# Replacements in a nanobody designed against an ABC-type transporter subunit

The target is an ABC-type transporter periplasmic subunit (family 3) from Gemmatimonadaceae, or possibly one domain of it.

Target sequence: MDSKAFARALLACGALACSLPRDADGTLDRARHGTLRVGAFANPPWVIDTLGTLDGVEVRLVTDLARGLGARVTWIRKPEAELMEALHERELDLVVGGLTAAEPWAKQVAFTHPYHVDTVGVGVMPGAVTRTVVRQHVLAVAKGENAWLVHVERFLRARRPTIPAEMRSAGS

Starting nanobody, numbered sequentially along the chain: EVQLVESGGGLVQAGGSLGLSCSASGLTVSTTANGWYRQAPGKQREFVARISRSGFTVYADTVKGRFTISRDNAKNTVYLQMNSLKPEDTAVYYCSSSPDITYDYWGQGTLVTVSS

Structure prediction before any mutation:
């Protein structure tokens, strides 16, 4: 490669610096027309696991996400901590189960921006003042999968208007 | 063949400490994820602690700050140090080893009884 070709390649790389970052494992590219490995833990109404049959708001979101990618979903149903460990080790592409931004996993995995916000009442002690907690619901992906993270966030943003109705459906 | 053998269970007073060991043969603990689970009488088995292949640790909320999982690769052994024990920690404790998220090997269990 001569010096002018090298200089032009460097300029092209500089122009590409304005594009979305590439994923470390290329998760988005691997999922297109392939398999999406999704960890799910039961937490109604987000994930409902009835004798191995999955349903719920986040199960439907993943199914629609996978359809848009032309991907098959392989579901791994395990307790939350096991799934988050597997996600950190890059054995999964996505974890769902009604996760919130307050979860203690943010140092180990990447959360989407919140796609849904709700408020729940909390009673701490007998006779104590009842307080409310705002929950910011997120999905989780492996750290360093930034194009994948952005893809999931764009998908969730497009679905936000339908979430309240889906929550009412899952509740019935 | 793969074997996981727990040891170190016994009777301990509330507030006390106990260390469990899980000796592995037929697999290498440094290349698997390893965990501790427990089952109290009349309850389902529940997650306690897990250490990933890379050494990342996760704990159940009920034990966080009191229990510590660790691994000695030279001895092919996984440990659970249990401090500030409570009667609700009474259970049979099982060691697990997972070559990947889809498969677990299990030990036979060791009984821990915490008296009040």
């Amino acid at each position: 490669m001569d010096s002018k070709a090298f200089a032009r390649a460097l300029l092209a790389c500089g122009a590409l610096a304005c594009s979305l970052p590439r994923d470390a494992d290329g998760t988005l590219d691997r999922a297109r027309h392939g398999t999406l490995r999704v960890g799910a833990f039961a937490n109604p109404p987000w994930v409902i696991d009835t004798l191995g049959t999955l349903d719920g708001v986040e199960v439907r979101l993943v199914t629609d996400l996978a359809r848009g990618l032309g991907a098959r979903v392989t579901w791994i149903r395990k307790p939350e901590a096991e799934l988050m460990e597997a996600l950190h080790e890059r054995e999964l592409d996505l974890v769902v189960g009604g996760l919130t931004a307050a979860e203690p996993w943010a140092k180990q995995v990447a959360f989407t921006h919140p796609y849904h916000v709700d408020t729940v009442g909390v009673g701490v002690m007998p006779g104590a003042v009842t307080r409310t907690v705002v929950r910011q619901h997120v999905l989780a992906v492996a750290k360093g999968e930034n194009a994948w993270l952005v893809h999931v966030e764009r998908f969730l943003r497009a679905r936000r208007p339908t979430i309240p109705a889906e929550m009412r459906s899952a509740g019935s | 063949e793969v074997q996981l053998v727990e040891s170190g269970g016994g009777l301990v007073q509330a507030g006390g400490s106990l260390g469990l060991s899980c000796s592995a043969s037929g697999l290498t603990v440094s290349t698997t994820a390893n965990g501790w689970y427990r089952q109290a009488p009349g309850k389902q088995r529940e997650f306690v602690a897990r250490i990933s292949r890379s050494g990342f640790t996760v704990y159940a909320d009920t034990v966080k700050g009191r229990f510590t999982i660790s691994r000695d690769n030279a001895k092919n052994t996984v440990y659970l140090q249990m401090n500030s024990l409570k009667p609700e920690d009474t259970a049979v404790y099982y060691c697990s080893s997972s070559p990947d998220i889809t498969y677990d090997y299990w030990g036979q269990g060791t009984l821990v009884t915490v008296s009040s």

All structures and binding effects described here are computed predictions, not measurements.

## Mutant 1: S98G

S98G, in the binder's CDR3, is predicted to strengthen binding and becomes the running best. Neither serine nor glycine holds a lasting target contact, so the effect is probably indirect, perhaps through added loop flexibility. The binder's R50 trades salt bridges with target E82 and E85 for one with E91, which binder D100 now also touches. Binder Y37 loses its packing against target E82 and gains a hydrogen bond to K78.

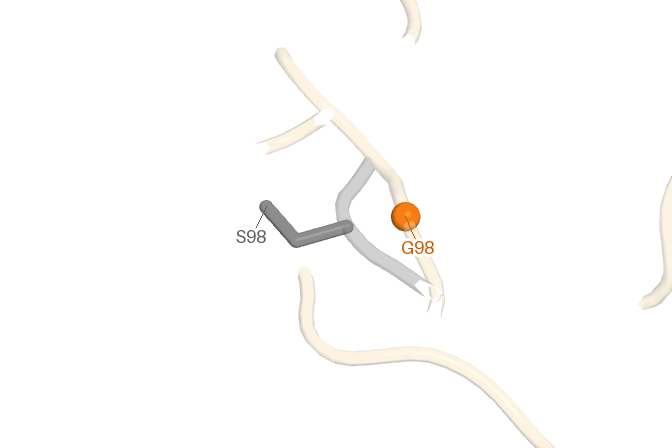
S98G with the old binder laid onto the new pose, the old side chain gray and the new one orange; target residues, otherwise blue, are too distant to appear. Here and below, any dashes link polar atoms that lie close in one sampled model; only those that persist from model to model count as bonds in the text.

## Mutant 2: R50Y/I101K

With R50Y/I101K, the design is far less likely to bind, by the model. In the running best, R50 of CDR2 pairs with target E91, while I101 of CDR3 rests against target K78, E82, L83 and A86. The mutant cannot be placed reliably. Tyrosine gives up the salt bridge and lysine puts a charge in a partly nonpolar site; either could be responsible.

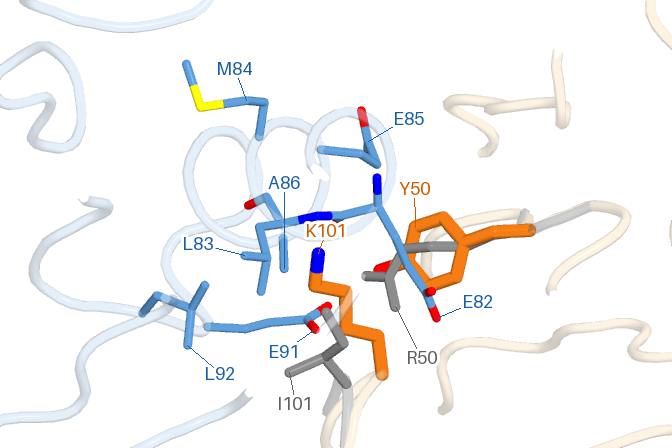
R50Y/I101K laid onto the earlier pose, near target E82, L83, E85, A86 and E91.

## Mutant 3: S54F/I101L

The calculation strongly disfavors S54F/I101L and finds no dependable binding position. Phenylalanine cannot make the hydrogen bond from the binder's S54, in CDR2, to target E89. Leucine keeps binder position 101 nonpolar but branches differently, and its own effect cannot be separated.

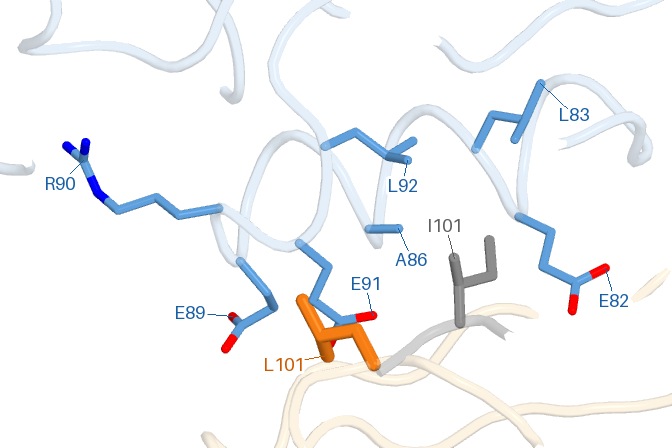
I101L laid onto the earlier pose, near target E82, L83, A86, E91 and L92.

## Mutant 4: A33S/F56L/P99F/T102F

The modelled interface improves with A33S/F56L/P99F/T102F, which becomes the running best. In the binder's CDR1, A33 only grazed target E91, whereas serine adds a hydroxyl that hydrogen-bonds to E85 and E91. In CDR2, leucine settles against target E85, H88 and Q108, where F56 had made only glancing contact.

In CDR3, T102 hardly reached target I76, but the larger phenylalanine lies against R37, T74, I76 and L92, plausibly burying nonpolar surface. Binder position 99 still just brushes target E91, and R50 returns from E91 to a salt bridge with target E85. No replacement can be credited individually.

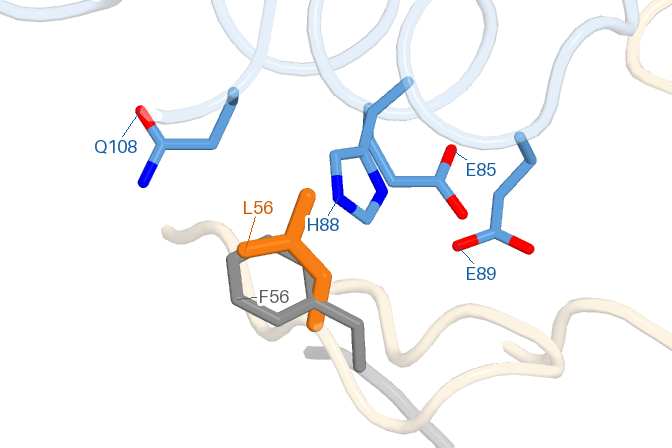
F56L beside target E85, H88, E89 and Q108.

## Mutant 5: S52D/S54Y/F99V/I101L

S52D/S54Y/F99V/I101L is predicted to bind much more weakly. The binder's S52 and S54 both hydrogen-bond to target E89 in the running best. Aspartate would bring a negative charge to that glutamate, and tyrosine would move the hydroxyl much farther out. Leucine also reshapes a close CDR3 contact, while binder position 99 has little contact to lose. No reliable complex emerges to distinguish these effects.

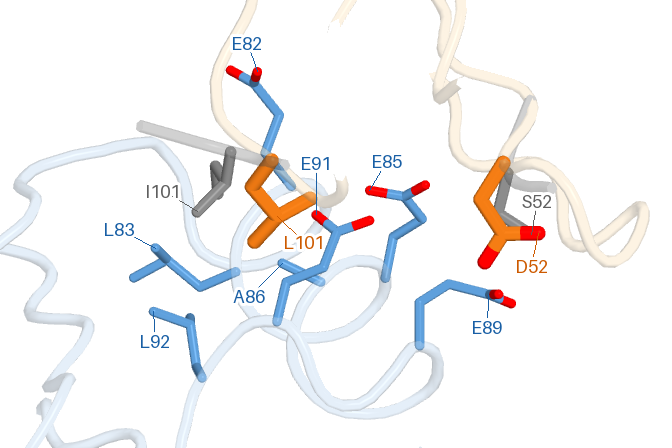
S52D and I101L laid onto the earlier pose, near target E85, A86, E89, E91 and L92.

## Mutant 6: R50S/S52K/R53H/F99Q

R50S/S52K/R53H/F99Q is predicted to weaken binding sharply, leaving the binder's placement uncertain. It removes the CDR2 arginines that pair with target E85 and E91, together with the S52 hydroxyl that bonds to target E89. Lysine offers a positive charge, but may be too long for a site that serine fits. Binder F99 was marginal to the interface.

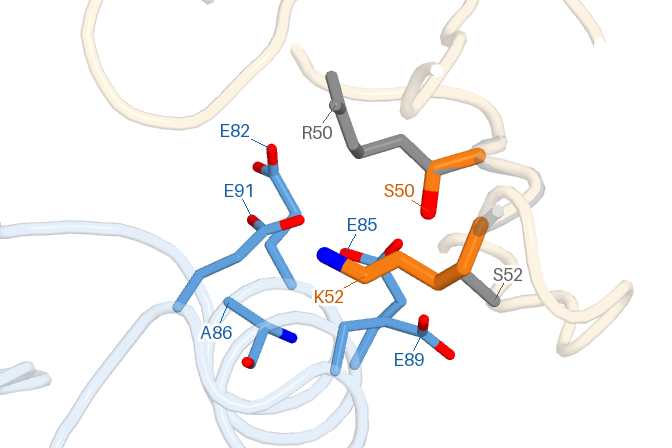
R50S and S52K laid onto the earlier pose, near target E82, E85, E89 and E91.

## Mutant 7: S54N

S54N alone makes the design far less likely to bind, by the model. Asparagine can donate hydrogen bonds, yet no convincing complex results. The bond from binder position 54 to target E89 seems to depend on serine's small size or hydroxyl geometry.

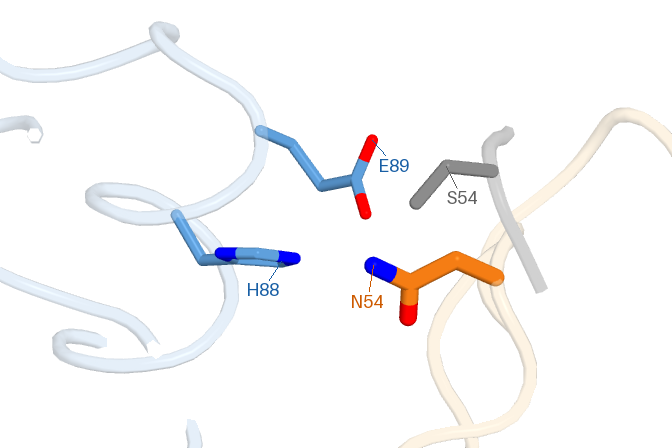
S54N beside target H88 and E89.

## Mutant 8: G98S/F99Y

G98S/F99Y leaves predicted binding essentially unchanged, and the running best stands. Binder position 98 remains without a lasting contact, and tyrosine skims target E91 as phenylalanine did. Glycine at 98 therefore seems dispensable here, although the two replacements could offset each other.

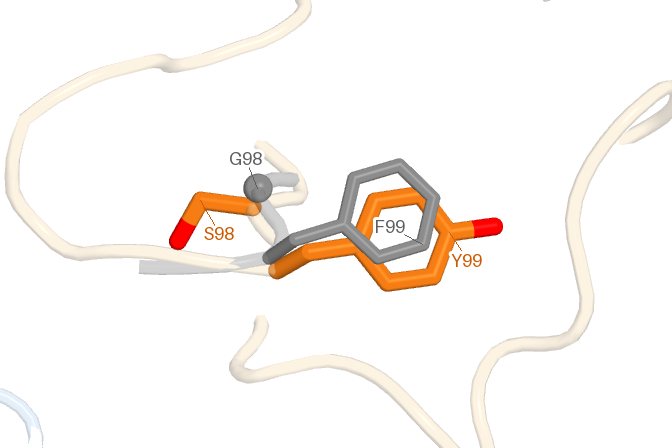
G98S/F99Y, with no target residue near enough to be drawn.

## Mutant 9: D100F

The modelled interface deteriorates severely with D100F. The binder's D100, in CDR3, lies against target E91, and the mutant has no trustworthy placement. That contact between acidic residues does little to explain the loss. Aspartate may support the loop's shape, or the ring may be too bulky.

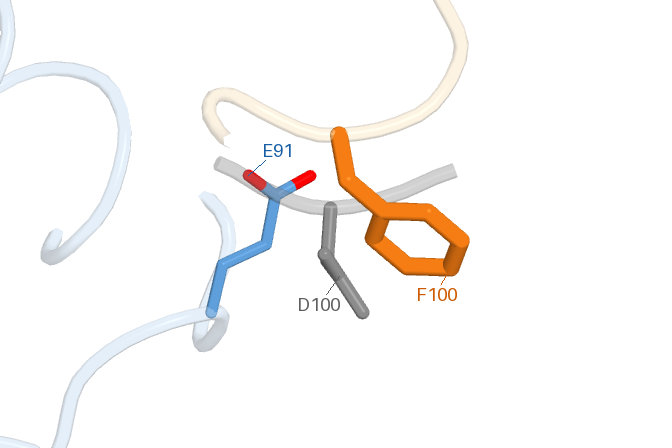
D100F beside target E91.

## Mutant 10: R53K/I101K

R53K/I101K is heavily disfavored by the calculation, which cannot settle on a complex. The binder's R53 forms a salt bridge with target E91 and a hydrogen bond to the E89 backbone. Lysine keeps the charge but lacks arginine's broad array of donors. The other lysine replaces binder I101 amid target I76, L83, A86 and L92, where it could be costly to bury and repelled by K78.

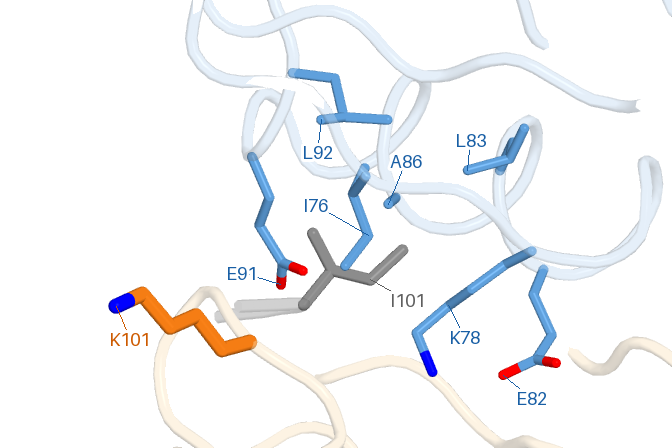
I101K laid onto the earlier pose, near target I76, K78, L83, A86 and L92.

## Mutant 11: S52N/R53T

For S52N/R53T, predicted binding is much weaker and no docked arrangement is credible. Asparagine may crowd the spot where binder S52 meets target E85 and E89. Threonine has neither the charge nor the reach that R53 uses to engage target E91. Either change could account for the result.

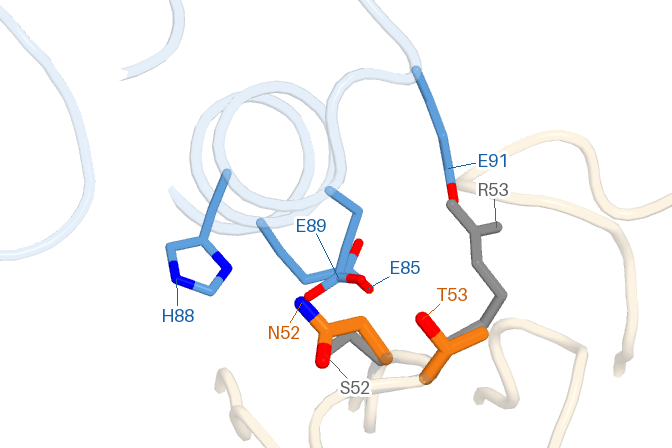
S52N/R53T laid onto the earlier pose, near target E85, H88, E89 and E91.

## Mutant 12: R53N

R53N by itself is predicted to weaken binding greatly, with no reliable placement. The short, neutral amide cannot reproduce the salt bridge to target E91. Together with the other replacements at binder position 53, this suggests that the site suits arginine's combination of length, charge and hydrogen bonding.

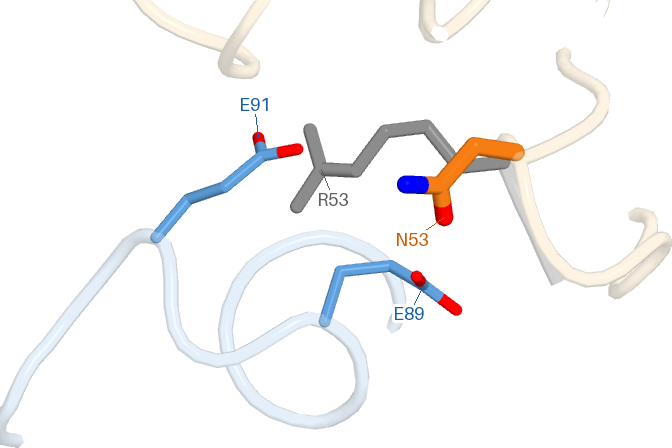
R53N laid onto the earlier pose, near target E89 and E91.

## Mutant 13: S54L

The calculation strongly disfavors S54L, and the binding position is again unresolved. Leucine removes the binder's hydrogen bond to target E89 and sets nonpolar bulk beside the carboxylate. Since polar asparagine fares similarly, size may matter as much as polarity.

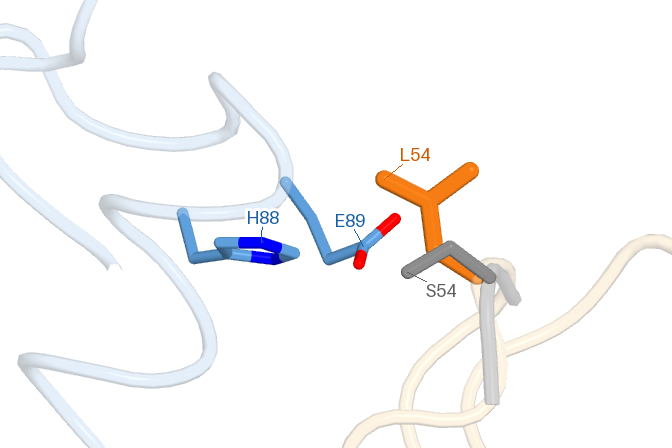
S54L laid onto the earlier pose, near target H88 and E89.

## Mutant 14: S33Q/S54R

S33Q/S54R is predicted to bind far more weakly and yields no dependable complex. Long side chains replace the binder serines that bond to target E85 and E91 (S33) and to E89 (S54). Arginine complements the target's charge but may not fit. Because single replacements at 54 are already so damaging, little can be inferred about S33Q.

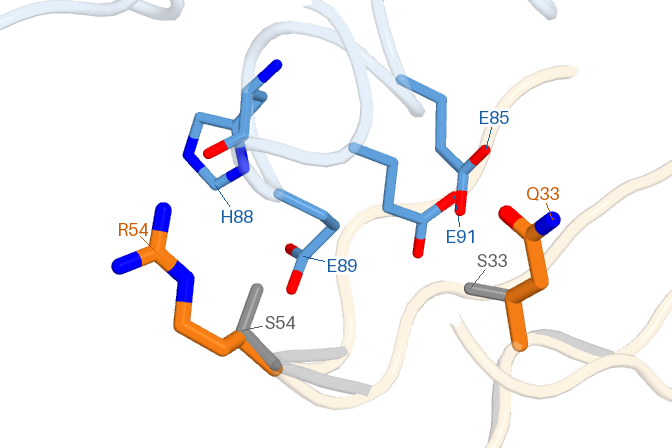
S33Q/S54R laid onto the earlier pose, near target E85, H88, E89 and E91.

## Mutant 15: F99Y/D104E

F99Y/D104E is predicted to bind more tightly and becomes the running best. Binder Y99 only brushes target E91, as F99 did. Binder D104, which paired with target K78 in the starting design, has no lasting contact by this stage, and neither does the glutamate. Binder I101 loses contact with target L83. These contacts do not explain the gain, and neither replacement is tested alone.

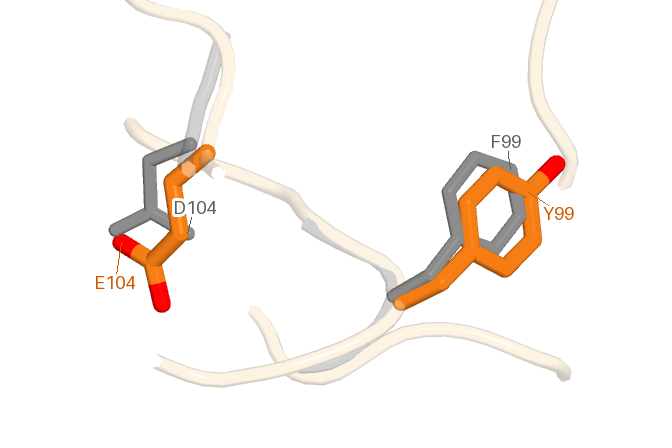
F99Y/D104E, with no target residue near enough to be drawn.

## The best design

Mutant 15 is the best overall, carrying A33S/F56L/S98G/P99Y/T102F/D104E relative to the start. By the model, it is far more likely to bind than the starting nanobody, although confidence in its interface is only moderate.

Final sequence: EVQLVESGGGLVQAGGSLGLSCSASGLTVSTTSNGWYRQAPGKQREFVARISRSGLTVYADTVKGRFTISRDNAKNTVYLQMNSLKPEDTAVYYCSSGYDIFYEYWGQGTLVTVSS

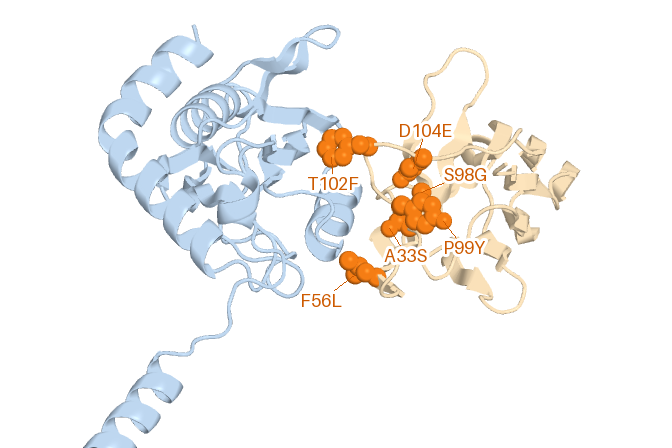
The final complex, with the target pale blue, the binder pale orange and the side chains that differ from the start as orange spheres.

## What the target wants from a binder

The predictions favor precisely placed donors and positive charges along the target's acidic stretch of E82, E85, E89 and E91. The binder meets it with arginines at 50 and 53, serines at 33, 52 and 54, and framework Y37. The evidence is clearest for R53 and S54, where single replacements are highly damaging, as is D100F.

They also favor designs with nonpolar side chains on either flank. Binder I101 and F102 cover the patch around target I76 and L92, while L56 lies by target H88 and Q108, and V58 by A81 and W105. Support for these comes from contacts and combined replacements only.

The calculations argue against enlarging the CDR2 serines, replacing either arginine, putting an aromatic ring at 100, or exchanging I101 for lysine or leucine, though positions 50, 52 and 101 are changed only alongside others. Binder positions 98, 99 and 104, which make little or no direct contact in the final design, appear to leave the most room for variation.